The binder covers a mostly helical surface of a SAV-6107-like HEPN domain-containing protein from Nocardia. There, a methionine, a tryptophan and a tyrosine form a nonpolar patch, bordered by a short loop and by acidic and basic side chains. The binder is a helical minibinder of 63 residues.

Target sequence: MFDLCEGRKGQQMAGRNDGREHAGHDGRAGGLLRQADALLTDSAWEHEPGERFRTAYLAALRGAGAMIALTGADRAPRARSRSAWVLLRRASPEFAMWADYFEAHSQLRADLEAGLDRAITDTRADEFCSRVGAFLYDVDDALVAAAKTRPQPSRDRDMTA

Starting binder sequence: MKANEILEKFKELARTDREEAKELVRETVEKYGAKNVERFFMAQLDDPGEKEKFREILEEVLA

A model of the two together, with the target as the first chain:
């Protein structure tokens, strides 16, 4: 099963982040979450730890995108000029700690994309993948909670009059 | 302290100095709010004992 990327994984990866639960969400936010899950699964097969990290980081960005789309924060003035982590904080304040966590890795990601010869170990890359899995589980939980919080007897909760 | 260091610091303090662990959680709750902190820690603590200790401490902070 694809959760082998978490080889030494904690409980949050093995029991809750298998991706199939994410596929049950409708709409743009659900689609972005499914893309995030696919990217995280792909990261498990990356031989190079730098590439594994980069692919997992892309998964995290898609997860942030799901929250941003859920709330419409991407439609605010200047949204395109702001980092995904700024937008995630705006979209959902309860994700501020996750946003700060991922933002702390933004320089490493930028260096790797620029081709700078900066080492990241297998252990650190695997830890990062595990954290992205935990984040995507929380995103999934938030999408579920949003659907339950709105009265939705059979209507889409983002239906507008 | 950077957000990526808080969890490891909590794990260390929870074993060695419970009052400092509680203060770390209190400061984190003041910065991020209780729901945020609970979600972040519970998603990432692996050990059931660590989870239970975190819950106890968080409840005390929020009491």
């Amino acid at each position: 099963m694809f959760d082998l990327c978490e080889g030494r994984k904690g409980q949050q990866m093995a029991g809750r982040n298998d991706g199939r639960e994410h596929a049950g969400h409708d709409g743009r936010a659900g689609g972005l979450l499914r893309q995030a899950d696919a990217l995280l699964t792909d990261s498990a097969w990356e031989h190079e730890p730098g590439e594994r990290f980069r692919t997992a980081y892309l998964a995290a960005l898609r997860g942030a995108g799901a929250m941003i789309a859920l709330t419409g924060a991407d439609r605010a003035p200047r949204a395109r000029s702001r980092s995904a982590w700024v937008l995630l904080r705006r979209a959902s304040p309860e994700f501020a700690m996750w946003a700060d966590y991922f933002e702390a890795h933004s320089q490493l990601r930028a260096d790797l994309e620029a081709g700078l010869d900066r080492a990241i170990t297998d252990t650190r890359a695997d830890e990062f993948c595990s954290r992205v899995g935990a984040f995507l589980y929380d995103v999934d939980d938030a999408l579920v909670a949003a659907a339950k919080t709105r009265p939705q007897p059979s209507r889409d909760r983002d239906m507008t009059a | 302290m950077k957000a990526n260091e808080i969890l490891e610091k909590f794990k260390e303090l929870a074993r060695t100095d419970r009052e400092e662990a509680k203060e770390l959680v209190r400061e984190t709750v003041e910065k991020y709010g209780a729901k945020n902190v609970e979600r972040f820690f519970m998603a990432q603590l692996d050990d059931p004992g660590e989870k239970e200790k975190f819950r106890e401490i968080l409840e005390e902070v929020l009491a």

All structures and binding outcomes described here are computational predictions, not experimental measurements. Each variant is made from, and compared with, the best design so far, called the template.

## Variant 1: T to A at position 28

Against the target, the variant with T to A at position 28 is predicted to perform on par with the template. T28, in the binder's second helix, rests against target M97, whereas alanine makes no lasting contact. Elsewhere, binder R39 gains a salt bridge to target E94. The threonine contact appears dispensable or compensated, and the template is unchanged.

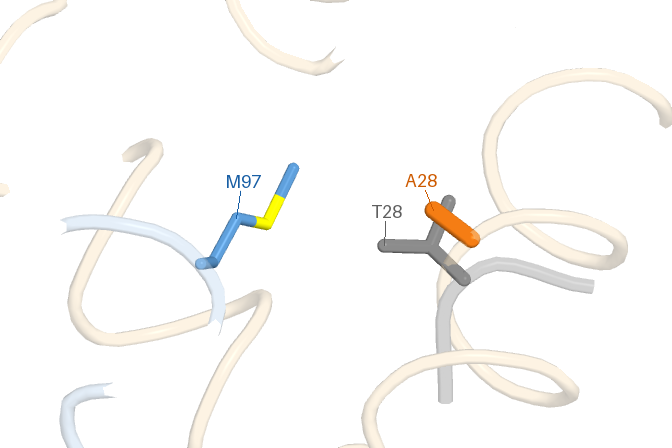
T to A at position 28, with the old side chain in gray, the new one in orange and target M97 in blue. The close-ups each come from a single predicted structure, whose polar contacts are dashed; the text follows the consensus of the predictions, so the two can differ.

## Variant 2: D to E at position 46

Relative to the template, D to E at position 46 leaves the predicted association about the same. The replacement lengthens an acidic loop side chain by one methylene group. Neither version engages the target consistently, and aspartate is retained.

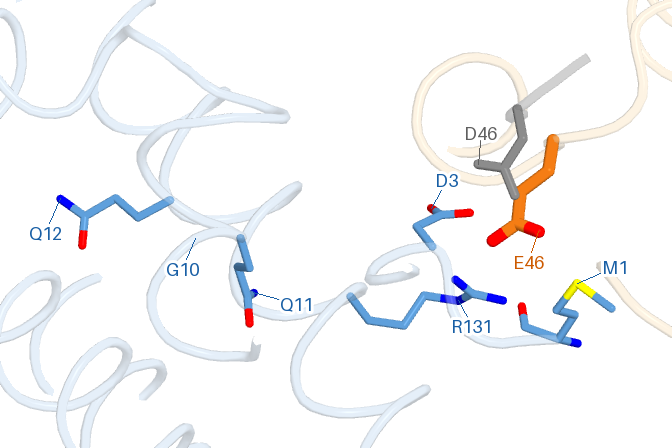
D to E at position 46, with target residues including Q11, Q12 and R131.

## Variant 3: L to I at position 7

The predicted affinity with L to I at position 7 roughly equals that of the template. L7, in the binder's first helix, only grazes target R131, and isoleucine holds no contact. Binder A43 now meets target W98 and binder D46 pairs with target R131, without net benefit. Leucine stays.

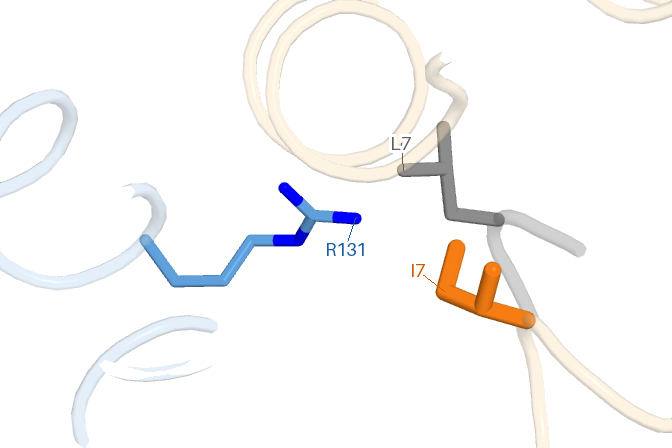
L to I at position 7, with target R131.

## Variant 4: F to M at position 40

For F to M at position 40, the computed result is far worse than for the template. F40, in the binder's third helix, lies against target M97, W98 and Y101, but with methionine the binder cannot be placed reliably. A flexible chain probably cannot stand in for a broad, rigid ring on this patch. The replacement is discarded.

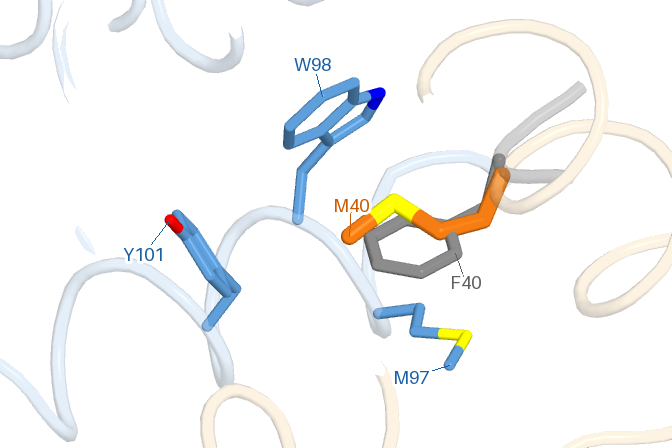
F to M at position 40, with target M97, W98 and Y101.

## Variant 5: T to S at position 16

The variant with T to S at position 16 is expected to bind about as well as the template. This first-helix site has no persistent contact with the target before or after, so the lost methyl group seems to matter little. Threonine is kept.

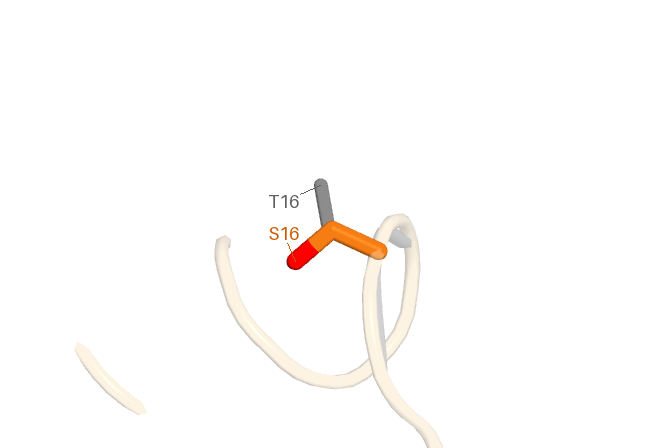
T to S at position 16, with the old binder superposed on the new pose and no target residue near enough to draw.

## Variant 6: Y to V at position 32

Relative to the template, Y to V at position 32 greatly weakens the predicted association. Y32, in the binder's second helix, covers target A96, M97 and D100 and hydrogen bonds to the last of these. The valine variant has no dependable binding geometry, plausibly because a short, branched side chain cannot span that surface. Tyrosine stays.

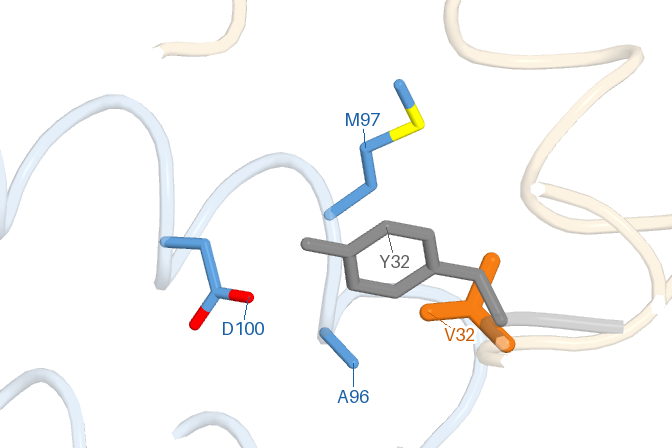
Y to V at position 32, superposed on the earlier pose, with target A96, M97 and D100.

## Variant 7: F to I at position 40

The modelled affinity with F to I at position 40 falls far below that of the template. Phenylalanine touches target M97, W98 and Y101, whereas isoleucine yields no convincing complex and is not adopted. Together with the methionine result, this suggests that the site needs an aromatic shape as well as hydrophobicity.

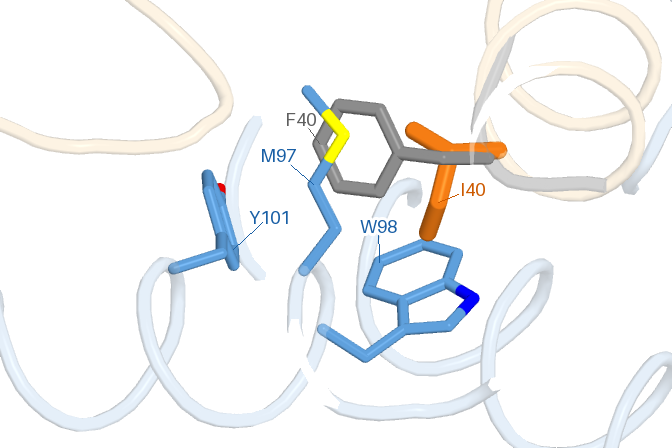
F to I at position 40, superposed on the earlier pose, with target M97, W98 and Y101.

## Variant 8: D to N at position 46

For D to N at position 46, the computed result is about equivalent to the template's. Asparagine removes the charge at similar size and, like aspartate, forms no stable contact with the target. The loop position appears tolerant of conservative changes, and the template stands.

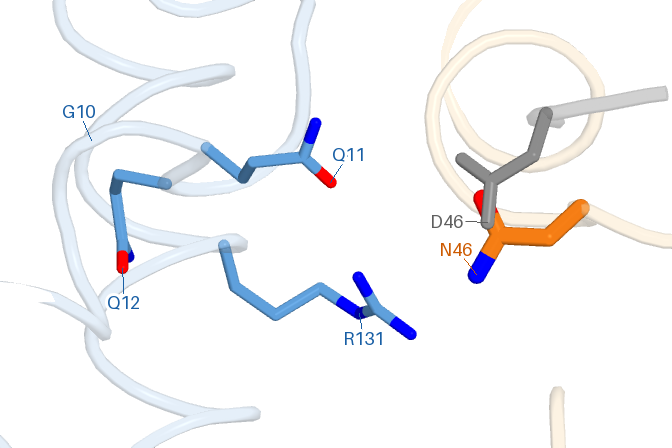
D to N at position 46, with target G10, Q11, Q12 and R131.

## Variant 9: Q to M at position 44

Against the target, the variant with Q to M at position 44 is predicted to perform far better than the template. Q44, in the binder's third helix, touches target W98 and R131 and hydrogen bonds to that arginine. Methionine keeps both neighbours, bonds to the arginine through its backbone and also reaches target Y101. A nonpolar chain of similar length probably suits the aromatic patch better than an amide.

The binder also shifts. Its A3 gains contact with target M97 and a backbone hydrogen bond to target D100, and its K2 approaches the like-charged target R89. Binder N4 leaves target Y101, and binder Y32 releases target D100. This variant becomes the template.

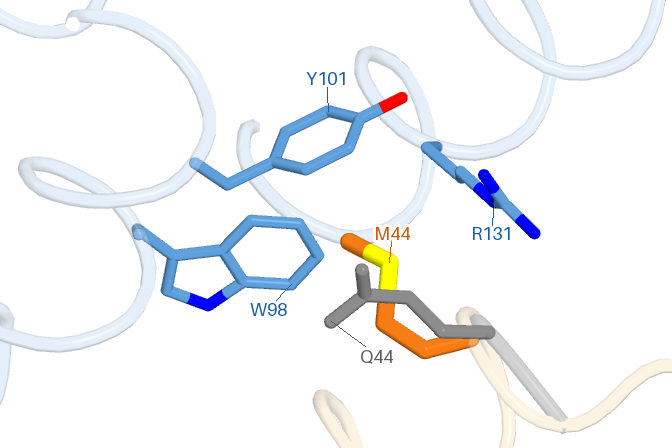
Q to M at position 44, with the old binder superposed on the new pose and target W98, Y101 and R131.

## Variant 10: A to S at position 43

Relative to the template, A to S at position 43 sharply weakens the modelled association. In the third helix, the alanine backbone hydrogen bonds to target R131, whereas serine bonds to target D138 instead. Binder A3 loses its backbone bond to target D100 while binder Y32 regains its bond there. The added hydroxyl may favor a poorer arrangement across the interface, and alanine is retained.

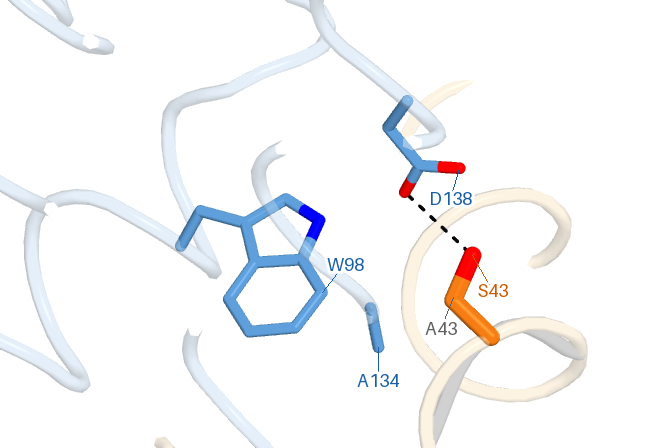
A to S at position 43, with the old binder superposed on the new pose and target W98, A134 and D138.

## Variant 11: Y to F at position 32

The predicted affinity with Y to F at position 32 about matches that of the template. Phenylalanine preserves the contacts with target A96 and M97 and adds target E94. The tyrosine makes no hydrogen bond to the target in this template, so its ring is probably what counts. The template is unchanged.

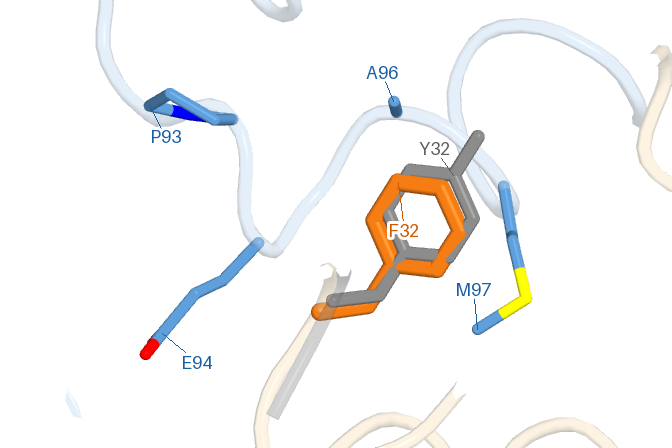
Y to F at position 32, with target P93, E94, A96 and M97.

## Variant 12: F to Y at position 40

For F to Y at position 40, computed binding is about level with the template's. Tyrosine remains against target M97 and W98, although contact with target Y101 lapses. Its tolerance, in contrast to methionine and isoleucine in the earlier template, supports a need for an aromatic ring. Phenylalanine stays.

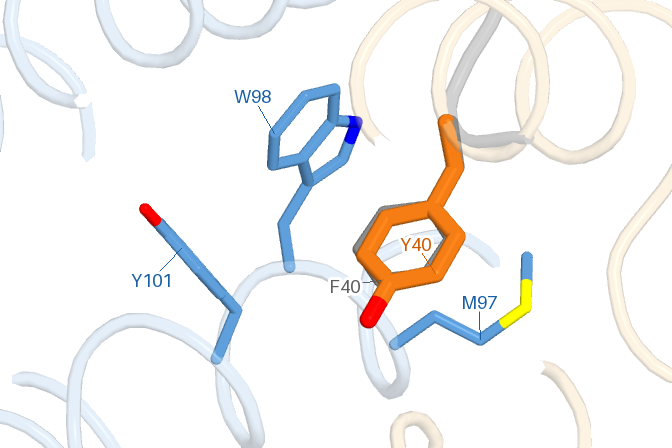
F to Y at position 40, with target M97, W98 and Y101.

## Variant 13: M to D at position 44

The variant with M to D at position 44 is predicted to perform far worse than the template. Aspartate forms a salt bridge with target R131 but gives up methionine's contacts with target W98 and Y101, and the binder moves. The charge pair apparently cannot repay the lost nonpolar contact, and methionine is kept.

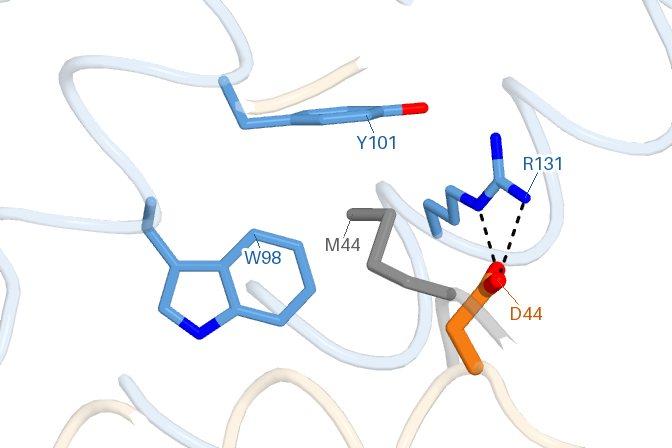
M to D at position 44, with target W98, Y101 and R131.

## Variant 14: K to N at position 2

Relative to the template, K to N at position 2 greatly weakens the predicted association. This loop lysine sits near target R89, and asparagine removes that like-charge pairing and touches target A104 instead. However, binder A3 loses its backbone bond to target D100, and binder R39 loses its contact with target A134 and its salt bridge to target D141. These losses may outweigh any relief of repulsion. Lysine stays.

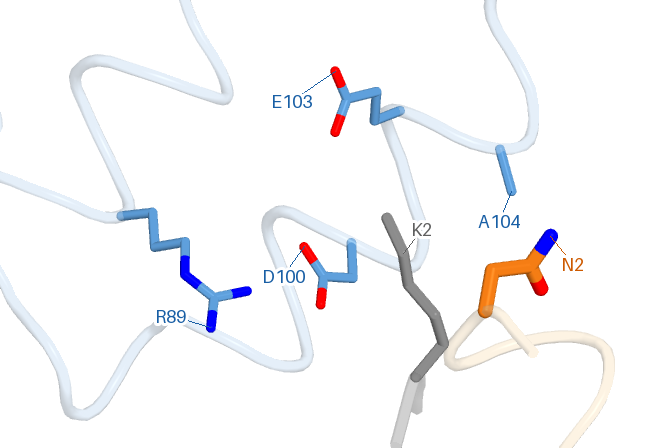
K to N at position 2, with target R89, D100, E103 and A104.

## Variant 15: Y to R at position 32

The expected affinity with Y to R at position 32 trails that of the template by a wide margin. Tyrosine lies over target A96 and M97, but arginine leaves the binder's placement uncertain and is rejected. A long, charged chain seems no substitute for a ring on these nonpolar residues.

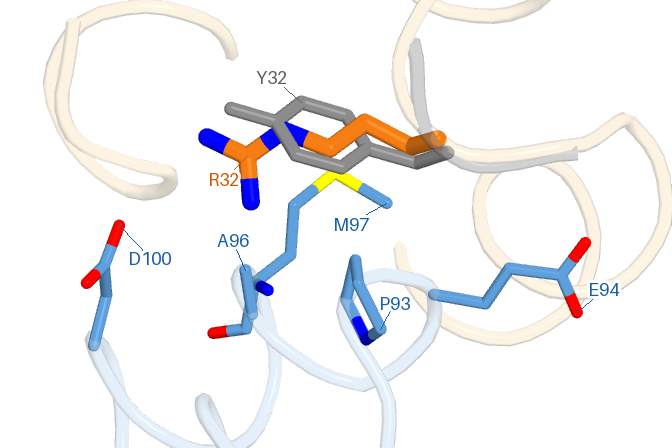
Y to R at position 32, superposed on the earlier pose, with target P93, E94, A96, M97 and D100.

## Variant 16: F to L at position 10

For F to L at position 10, the computed result is worse than for the template. Neither residue at this first-helix site holds a target contact, and binder Y32 gains one with target E94, so the contacts do not explain the decline. An effect on the binder's own fold is possible. Phenylalanine is retained.

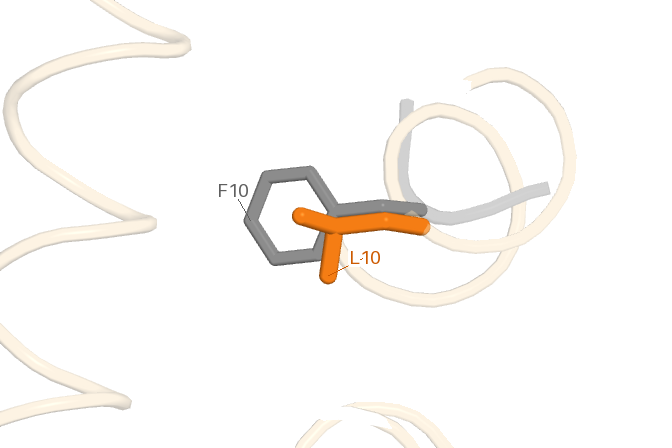
F to L at position 10, with no target residue near enough to draw.

## Variant 17: M to Y at position 44

Against the target, the variant with M to Y at position 44 is modelled as performing far worse than the template. Tyrosine keeps the contact and backbone bond with target R131 but loses target W98 and Y101 as the binder repositions. A rigid ring probably cannot settle where flexible methionine fits. The replacement is discarded.

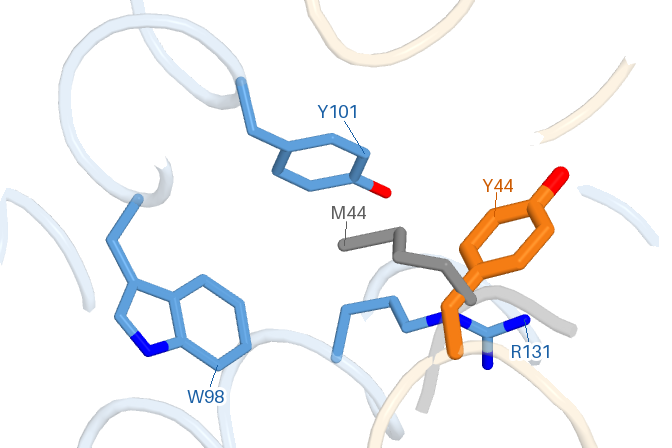
M to Y at position 44, with target W98, Y101 and R131.

## Variant 18: V to M at position 37

Relative to the template, V to M at position 37 makes the predicted association much weaker. Both side chains reach target M97 from the third helix. With methionine, binder A3 loses its contact and backbone bond with target D100, although binder Y32 and N36 gain hydrogen bonds. The longer chain may disturb how the binder seats, and valine stays.

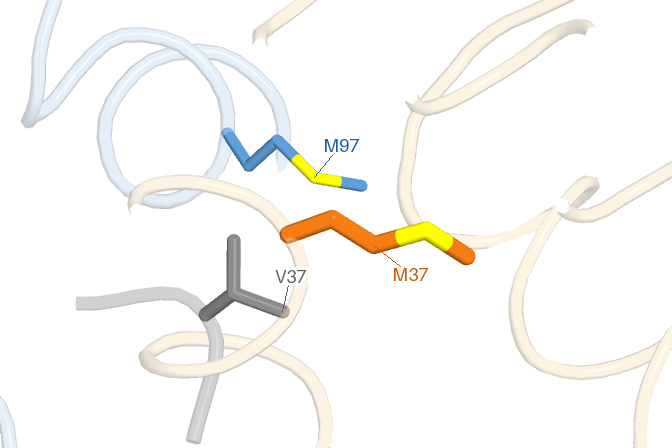
V to M at position 37, with target M97.

## Variant 19: N to I at position 36

The predicted affinity with N to I at position 36 far exceeds that of the template. N36, in the binder's third helix, touches target E94 and D138 and hydrogen bonds to the glutamate's backbone. Isoleucine gives up that bond, keeps both neighbours and adds target F95. Binder Y32 also gains target E94, while binder V37 leaves target M97. Nonpolar contact with the target loop probably outweighs the lost bond, and the replacement is carried forward.

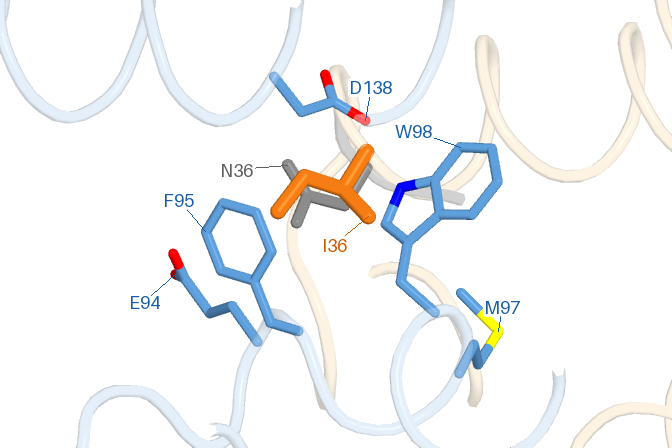
N to I at position 36, with target E94, F95, M97, W98 and D138.

## Final design and target preferences

The best design combines Q to M at position 44 with N to I at position 36. It is predicted to bind far better than the starting binder, and its interface is modelled with confidence.

Final binder sequence: MKANEILEKFKELARTDREEAKELVRETVEKYGAKIVERFFMAMLDDPGEKEKFREILEEVLA

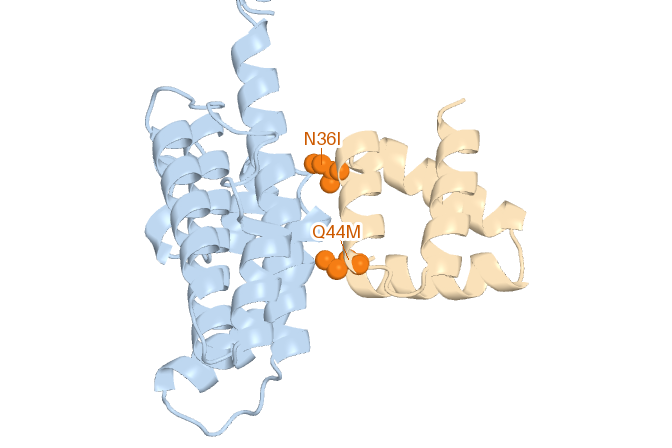
The final complex, with the target in pale blue, the binder in pale orange and the replaced side chains at positions 36 and 44 as orange spheres.

The predictions favor nonpolar side chains of particular shapes at the center of the binder's interface. Position 40 suits an aromatic ring against target M97 and W98, and position 32 another over target A96 and M97, with F or Y serving at either. Position 44 favors methionine, which reaches target W98, Y101 and R131, and position 36 favors isoleucine beside target F95.

Polar contacts surround this center. Binder R39 forms salt bridges with target D138 and D141, the backbones of binder A43 and M44 bond to target R131, and the backbone of binder A3 bonds to target D100. That last bond disappears in several much poorer variants, although none isolates its contribution.

The predictions argue against nonaromatic residues at binder positions 32 and 40, aspartate or tyrosine at 44, serine at 43 and methionine at 37, and they favor retaining binder K2 and F10. On this surface, a new hydrogen bond or salt bridge is not expected to help when it costs nonpolar contact or unsettles the rest of the interface.